Sequence changes in a minibinder against a Methanomassiliicoccus 4Fe-4S ferredoxin

A methionine on a short helix of the target, a 4Fe-4S ferredoxin from Methanomassiliicoccus, lies at the centre of the site considered here. Around it are further methionines, a tryptophan, a valine and an arginine, making a largely nonpolar surface that the 75-residue starting binder meets with its first two helices. All structures and effects on binding described below are computed predictions, not measurements.

Target sequence: MRQILVDLAKCKGCRQCEKACSNAHSATTTGDSKPVSRVKVLFTKSENGKKGSPYPMRCHQCEFPKCAEACMSGALIKTKDGIVIHEDDRCVGCWMCVMTCPYGAVFRDVERKVVVKCDTCLDDEIPACVAVCKFDAMKIEESK

Starting binder sequence: DHERWARLERRKMRHIYRVMELMRRGMSRKDLERLGDPLMEGHEALMEVELDRAERALRRFEAAYVEVKRKVENQ

The predicted pose of the binder on its target:
Amino acid sequence: MRQILVDLAKCKGCRQCEKACSNAHSATTTGDSKPVSRVKVLFTKSENGKKGSPYPMRCHQCEFPKCAEACMSGALIKTKDGIVIHEDDRCVGCWMCVMTCPYGAVFRDVERKVVVKCDTCLDDEIPACVAVCKFDAMKIEESK
Amino acid sequence: DHERWARLERRKMRHIYRVMELMRRGMSRKDLERLGDPLMEGHEALMEVELDRAERALRRFEAAYVEVKRKVENQ
């Protein structure tokens, strides 16, 4: 099973993981559509006008995925390898999975009217967000 | 403040399950978007801890839900 872990103490909030993720997951072959990142950096509130602490929201590849439970169209499938994948062709754009994810890690692609979700970059040895992080805040863990 | 947030979060979750129940009975795509849009706005407001905005969005959902539920039940 393949998971992406975040060390919040090391994260500087530079958002390079968002850029790398969106580039790695081009949503279209036909045009100028912006690829949607499957990780999003949020910041906690700050009292002094400063940005708060960064939090990269990313998929935990849950053992019991709330997103798949909420998906009435069968677009979210947990594979035998424990990765929860999304099949765009089955998605009806109801957003229920977006709202039920406890980690805020399912996102809308409003232009295509489907959701997008991290698949750990299964076809690559190293996920794009891990590869770009110069602070070692993003790491891959593989377990049997 | 945390209590109000928690109450609104539970309200949102109840509405999610309500939409899922209507989807099982056969709801048009247009009606699904009609319910989903305000519900999604409420969710986003809760993530930003904008409680008045969240409550306004959940009220918009509830008004739309009454009409869509009536339509589905009369099929």

In the starting model, binder helix 1 lies across target A70, M72, C94, M96, M99 and T100. Helix 2 covers target C94, W95, V98 and the central methionine, M99, and binder E44 forms a salt bridge with target R108. Every change is made in the binder, and each mutant is compared with the parent sequence, meaning the best design up to that point.

(1) H2E places an acidic side chain at the start of helix 1, where the histidine has no steady contact with the target. The mutant's predicted affinity probably stays level with that of the parent sequence, and H2 is retained. The glutamate also makes no lasting contact, which suggests that this position is too remote for the change to matter.

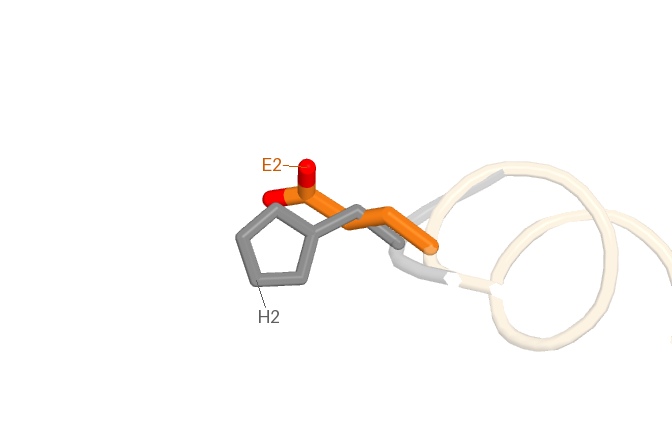
Close-up of H2E, with the old side chain gray and the new one orange; target residues, blue in these views, are too distant to be drawn here. The close-ups each come from a single predicted structure, whose polar contacts are dashed; the description keeps to bonds found in a majority of the models.

(2) R10E/G42A reverses a charge in helix 1 and adds a methyl group in helix 2, at positions that do not steadily touch the target. The pair probably leaves the binder holding the target more tightly in the model, and both changes enter the parent sequence. Neither new residue engages the target, but other contacts shift: binder M13 meets target T100, binder R29 and H43 gain hydrogen bonds to the backbone of target G93 and V98, respectively, and binder I16 loses target M96. Alanine favors a helix more than glycine does and may steady helix 2, although the effects of the two changes cannot be separated.

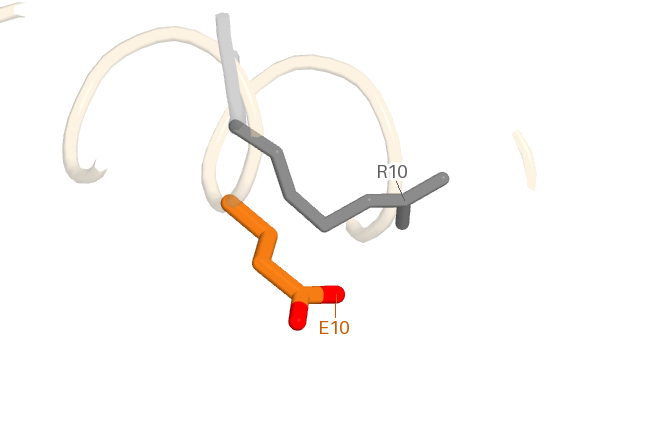
Close-up of R10E, with no target residue near enough to be drawn.

(3) R29F replaces the helix 2 arginine that hydrogen-bonds to the backbone of target V92 and G93. If this change were made, binding would be expected to suffer, so R29 stays. The phenylalanine finds no stable partner, and binder M20 loses contact with target M96. The likely cost is that the hydrogen bonds to this loop are given up with nothing in their place.

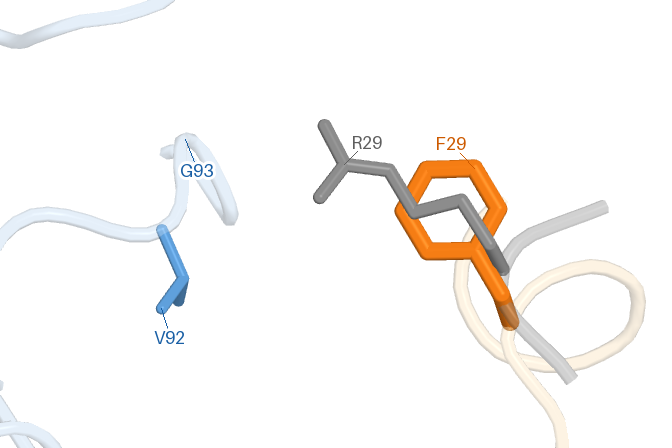
R29F beside target V92 and G93.

(4) I16L/R24A alters helix 1, where I16 rests against target M99 and T100 and R24 against target M72. Predicted binding is greatly weakened relative to the parent sequence, and neither change is kept. The mutant cannot be placed reliably on the target, so its contacts are unknown. Altered branching at position 16, the shorter side chain at position 24, or both could be responsible.

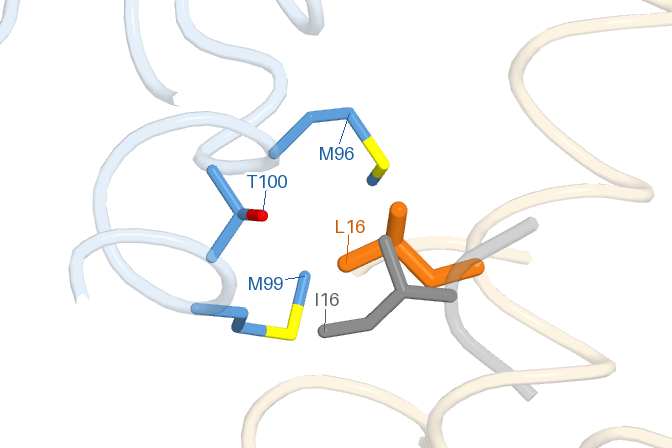
I16L with target M96, M99 and T100.

(5) E48N exchanges a helix 2 glutamate that has no steady target contact for a shorter, neutral amide. The computed affinity of this mutant probably sinks below that of the parent sequence, which keeps E48. The asparagine only grazes target K45, while hydrogen bonds from binder R29 to target G93 and from binder H43 to target M99 disappear. A negative charge may be useful near that lysine, but the direct contacts do not explain the result.

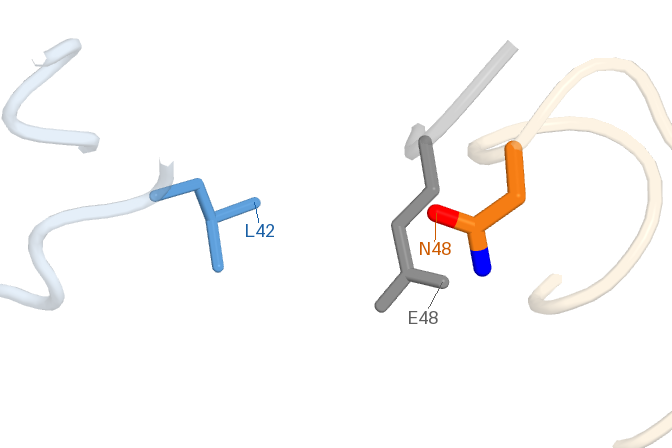
E48N near target L42.

(6) H43N changes the helix 2 histidine that lies against target M99 and hydrogen-bonds to the backbone of target V98 and M99. By prediction, this probably leaves the binder attached less tightly, and the change is dropped. The asparagine still touches M99 but forms none of those hydrogen bonds, and binder R29 loses its bond to target G93. Asparagine can donate hydrogen bonds, so the difficulty is more likely its reach or geometry.

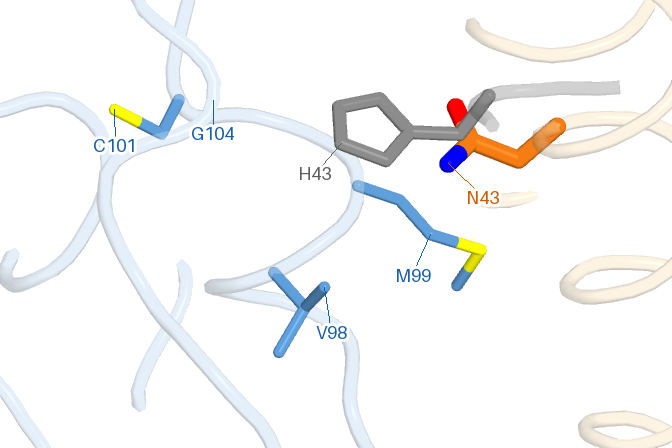
H43N with target V98, M99, C101 and G104.

(7) K12M puts an uncharged side chain of similar length in place of the helix 1 lysine that hydrogen-bonds to the backbone of target M99. With this change, binding would be expected to be severely compromised, and K12 is retained. No dependable model of the complex emerges. Methionine cannot donate a side-chain hydrogen bond, which suggests that the precisely placed amino group of the lysine helps to anchor the binder.

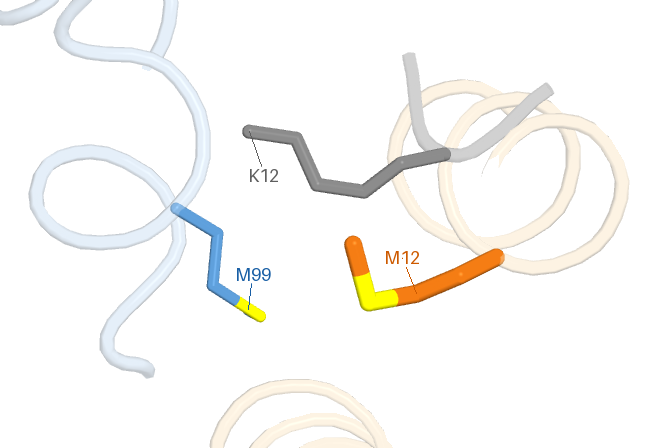
K12M beside target M99.

(8) V19L enlarges a helix 1 residue that sits against target M96. The prediction is for weaker binding than that of the parent sequence, so V19 remains. The leucine still meets M96, but binder M20, M23 and R29 lose their contacts with target M72, C94 and V92, respectively. The extra bulk plausibly props this part of the binder away from the surface.

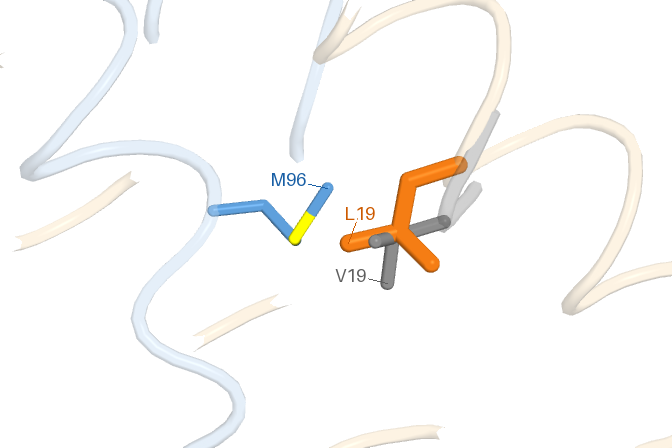
V19L beside target M96.

(9) M47I substitutes a branched side chain for a helix 2 methionine that only brushes target L42, P102, Y103 and G104. The mutant's modelled affinity probably rises far above that of the parent sequence, and I47 is carried forward. The isoleucine settles against target G104. Because glycine leaves the backbone exposed, a compact and fairly rigid side chain may fit closely there, although this modest gain in contact does not fully explain so large an effect.

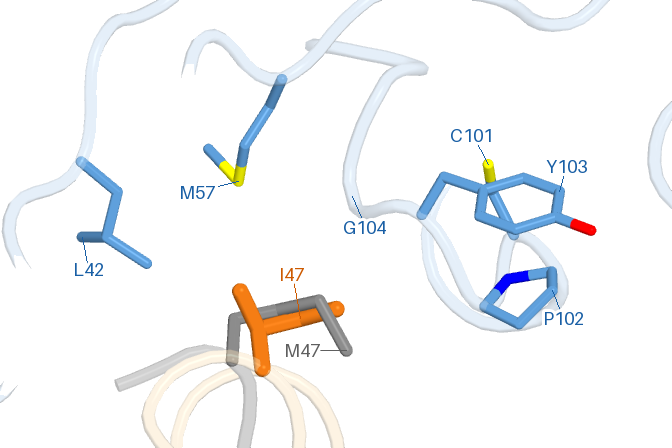
M47I among target L42, M57 and C101 to G104.

(10) G36V adds a side chain at a helix 2 position that makes only glancing contact with target M99. The change probably leaves the binder gripping more tightly in the model, and it joins the parent sequence. The valine lies against target W95. Covering part of this large aromatic side chain is the likely benefit, and removing a flexible glycine may also help.

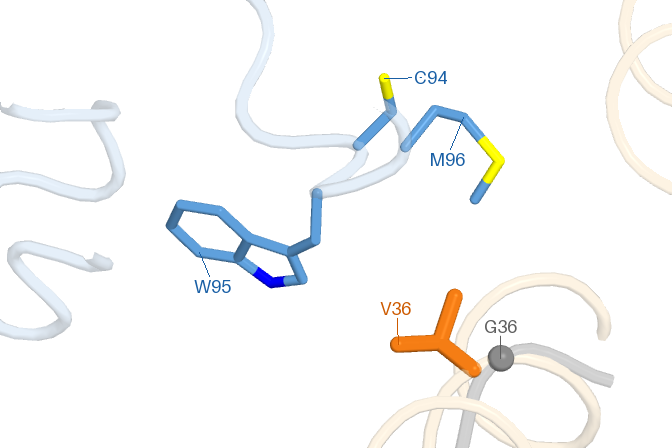
G36V with target C94, W95 and M96.

(11) I47F introduces an aromatic ring where the helix 2 isoleucine contacts target G104. Were this change made, predicted binding would probably be compromised, so I47 stays. The phenylalanine touches target L42 and M57 instead of G104, while binder M23 and H43 lose their packing against target M96 and V98, respectively. The ring seems too large for the spot over the glycine, and accommodating it may disturb the rest of the interface.

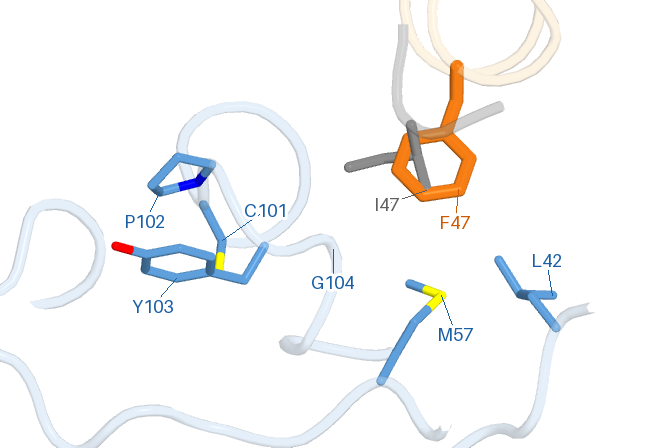
I47F among target L42, M57 and C101 to G104.

(12) I16V shortens the helix 1 isoleucine, which in the current parent sequence touches target M96, M99 and T100. Computed binding is essentially unchanged, and I16 is kept. The valine holds M96 and M99 but not T100, and binder I47 picks up target M57. Valine shares the β-branched shape of isoleucine, which may be why it is tolerated. The leucine of mutant 4 lacks that shape, but was not tested alone.

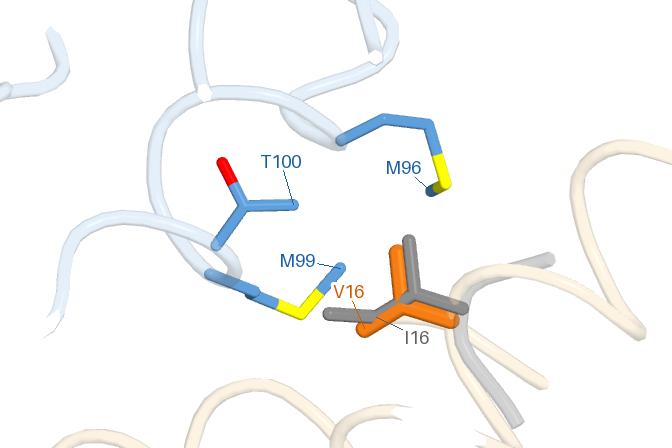
I16V with target M96, M99 and T100.

(13) K12R/L32T changes the helix 1 lysine bonded to the backbone of target M99 and the helix 2 leucine resting on target C94. The predicted affinity probably falls far below that of the parent sequence, and both changes are discarded. The position of the binder on the target becomes uncertain. Arginine keeps the charge but alters the length and geometry of the donor, while threonine offers less nonpolar surface than leucine, and either could account for the loss.

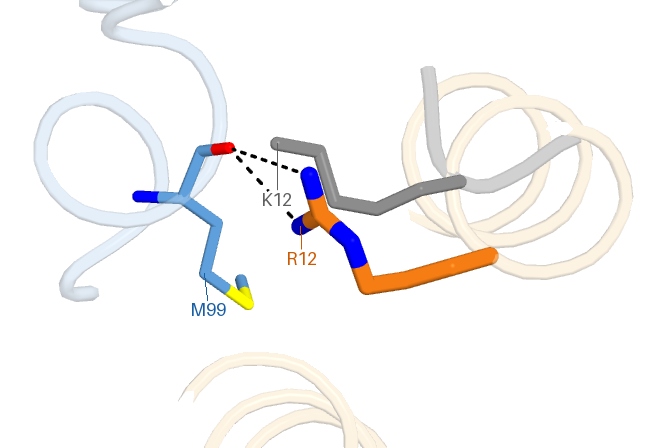
K12R beside target M99.

(14) H43W/R53E replaces the helix 2 histidine, which both packs against and hydrogen-bonds to target V98 and M99, together with a helix 3 arginine that has no steady target contact. In the model, the pair probably leaves the binder bound much less tightly, and neither change is adopted. The tryptophan preserves the packing without the hydrogen bonds, and E53 stays out of the interface. Binder M13, M20 and M23 lose target T100, M96 and C94, respectively. A need for histidine would agree with mutant 6, but the charge reversal may contribute too.

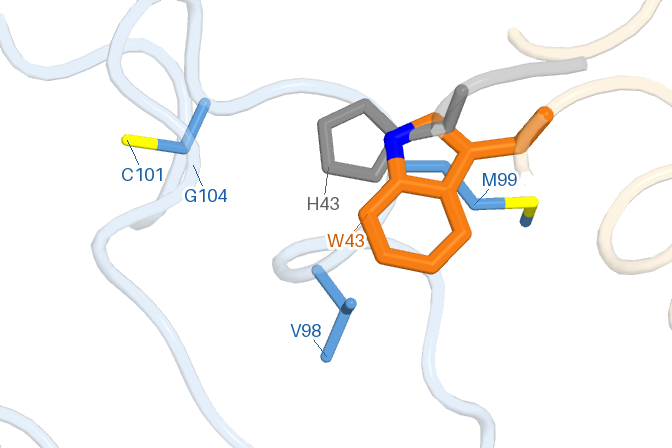
H43W with target V98, M99, C101 and G104.

(15) R29W puts a tryptophan in place of the helix 2 arginine bonded to the backbone of target V92 and G93. If this change were made, binding would be expected to remain about the same, and the parent sequence keeps R29. The tryptophan lies against target C94, and binder V36 gains contact with target M99. New packing appears to offset the lost hydrogen bonds, a compensation that phenylalanine did not find in an earlier parent sequence.

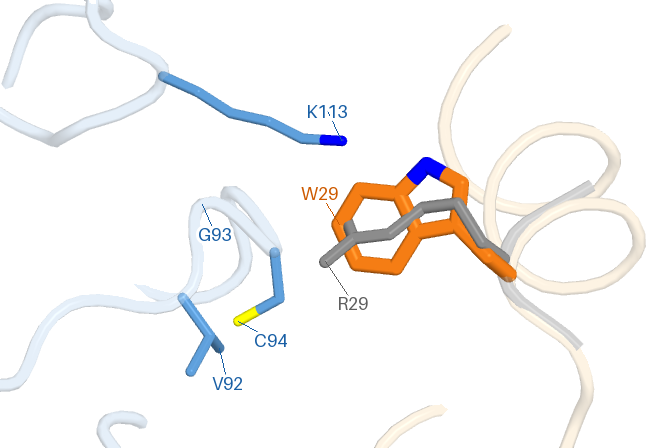
R29W with target V92, G93, C94 and K113.

(16) K12Q/M40K changes the helix 1 lysine bonded to target M99 and the helix 2 methionine that spans target W95, V98, M99 and R108. Predicted binding is sharply weakened relative to the parent sequence, and the pair is not kept. No trustworthy bound arrangement is obtained. Glutamine is shorter than lysine and uncharged, while K40 would bring a positive charge into a nonpolar patch beside target R108. Both are plausible causes, and this mutant does not distinguish them.

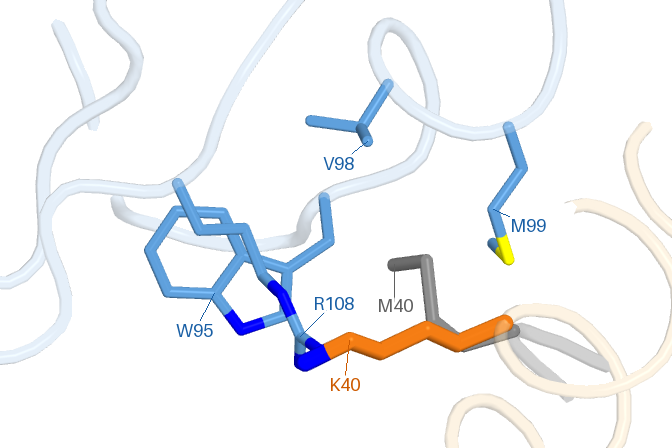
M40K, laid onto the pose of the parent sequence, with target W95, V98, M99 and R108.

The best design overall is mutant 10, which carries R10E/G36V/G42A/M47I. It is predicted to bind far better than the starting design, and its interface is modelled with confidence.

Final binder sequence: DHERWARLEERKMRHIYRVMELMRRGMSRKDLERLVDPLMEAHEALIEVELDRAERALRRFEAAYVEVKRKVENQ

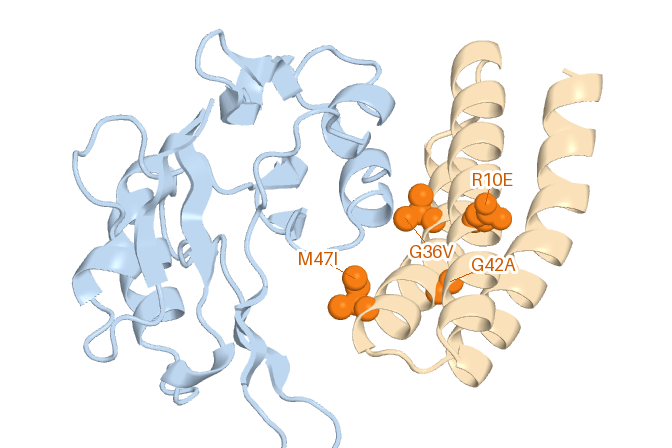
The whole final complex, with the target pale blue, the binder pale orange and the side chains that differ from the start shown as orange spheres.

For this target, the predictions favor a closely fitted nonpolar face supported by hydrogen bonds to exposed backbone. On binder helix 1, M13, I16, V19, M20 and M23 cover the methionine-rich surface of target M72, M96, M99 and their neighbors. On helix 2, L32, V36, L39 and M40 cover target C94, W95, V98 and M99, with E44 paired to target R108. Compact β-branched side chains do well: valine at binder position 36 against target W95, isoleucine at 47 against target G104, valine at 19, and either isoleucine or valine at 16. Among the polar contacts, the models favor lysine at binder position 12 and histidine at 43, directed at the backbone around target M99. Binder position 29 accepts either arginine for hydrogen bonding or tryptophan for packing.

The predictions argue against extra bulk at binder positions 19 and 47, phenylalanine at 29, asparagine at 48, and replacement of K12 or H43. Leucine at 16, alanine at 24, threonine at 32, lysine at 40 and glutamate at 53 also warrant caution, though each was seen only alongside another change. Outside the direct contacts, the predictions favor keeping binder E10 and A42 together.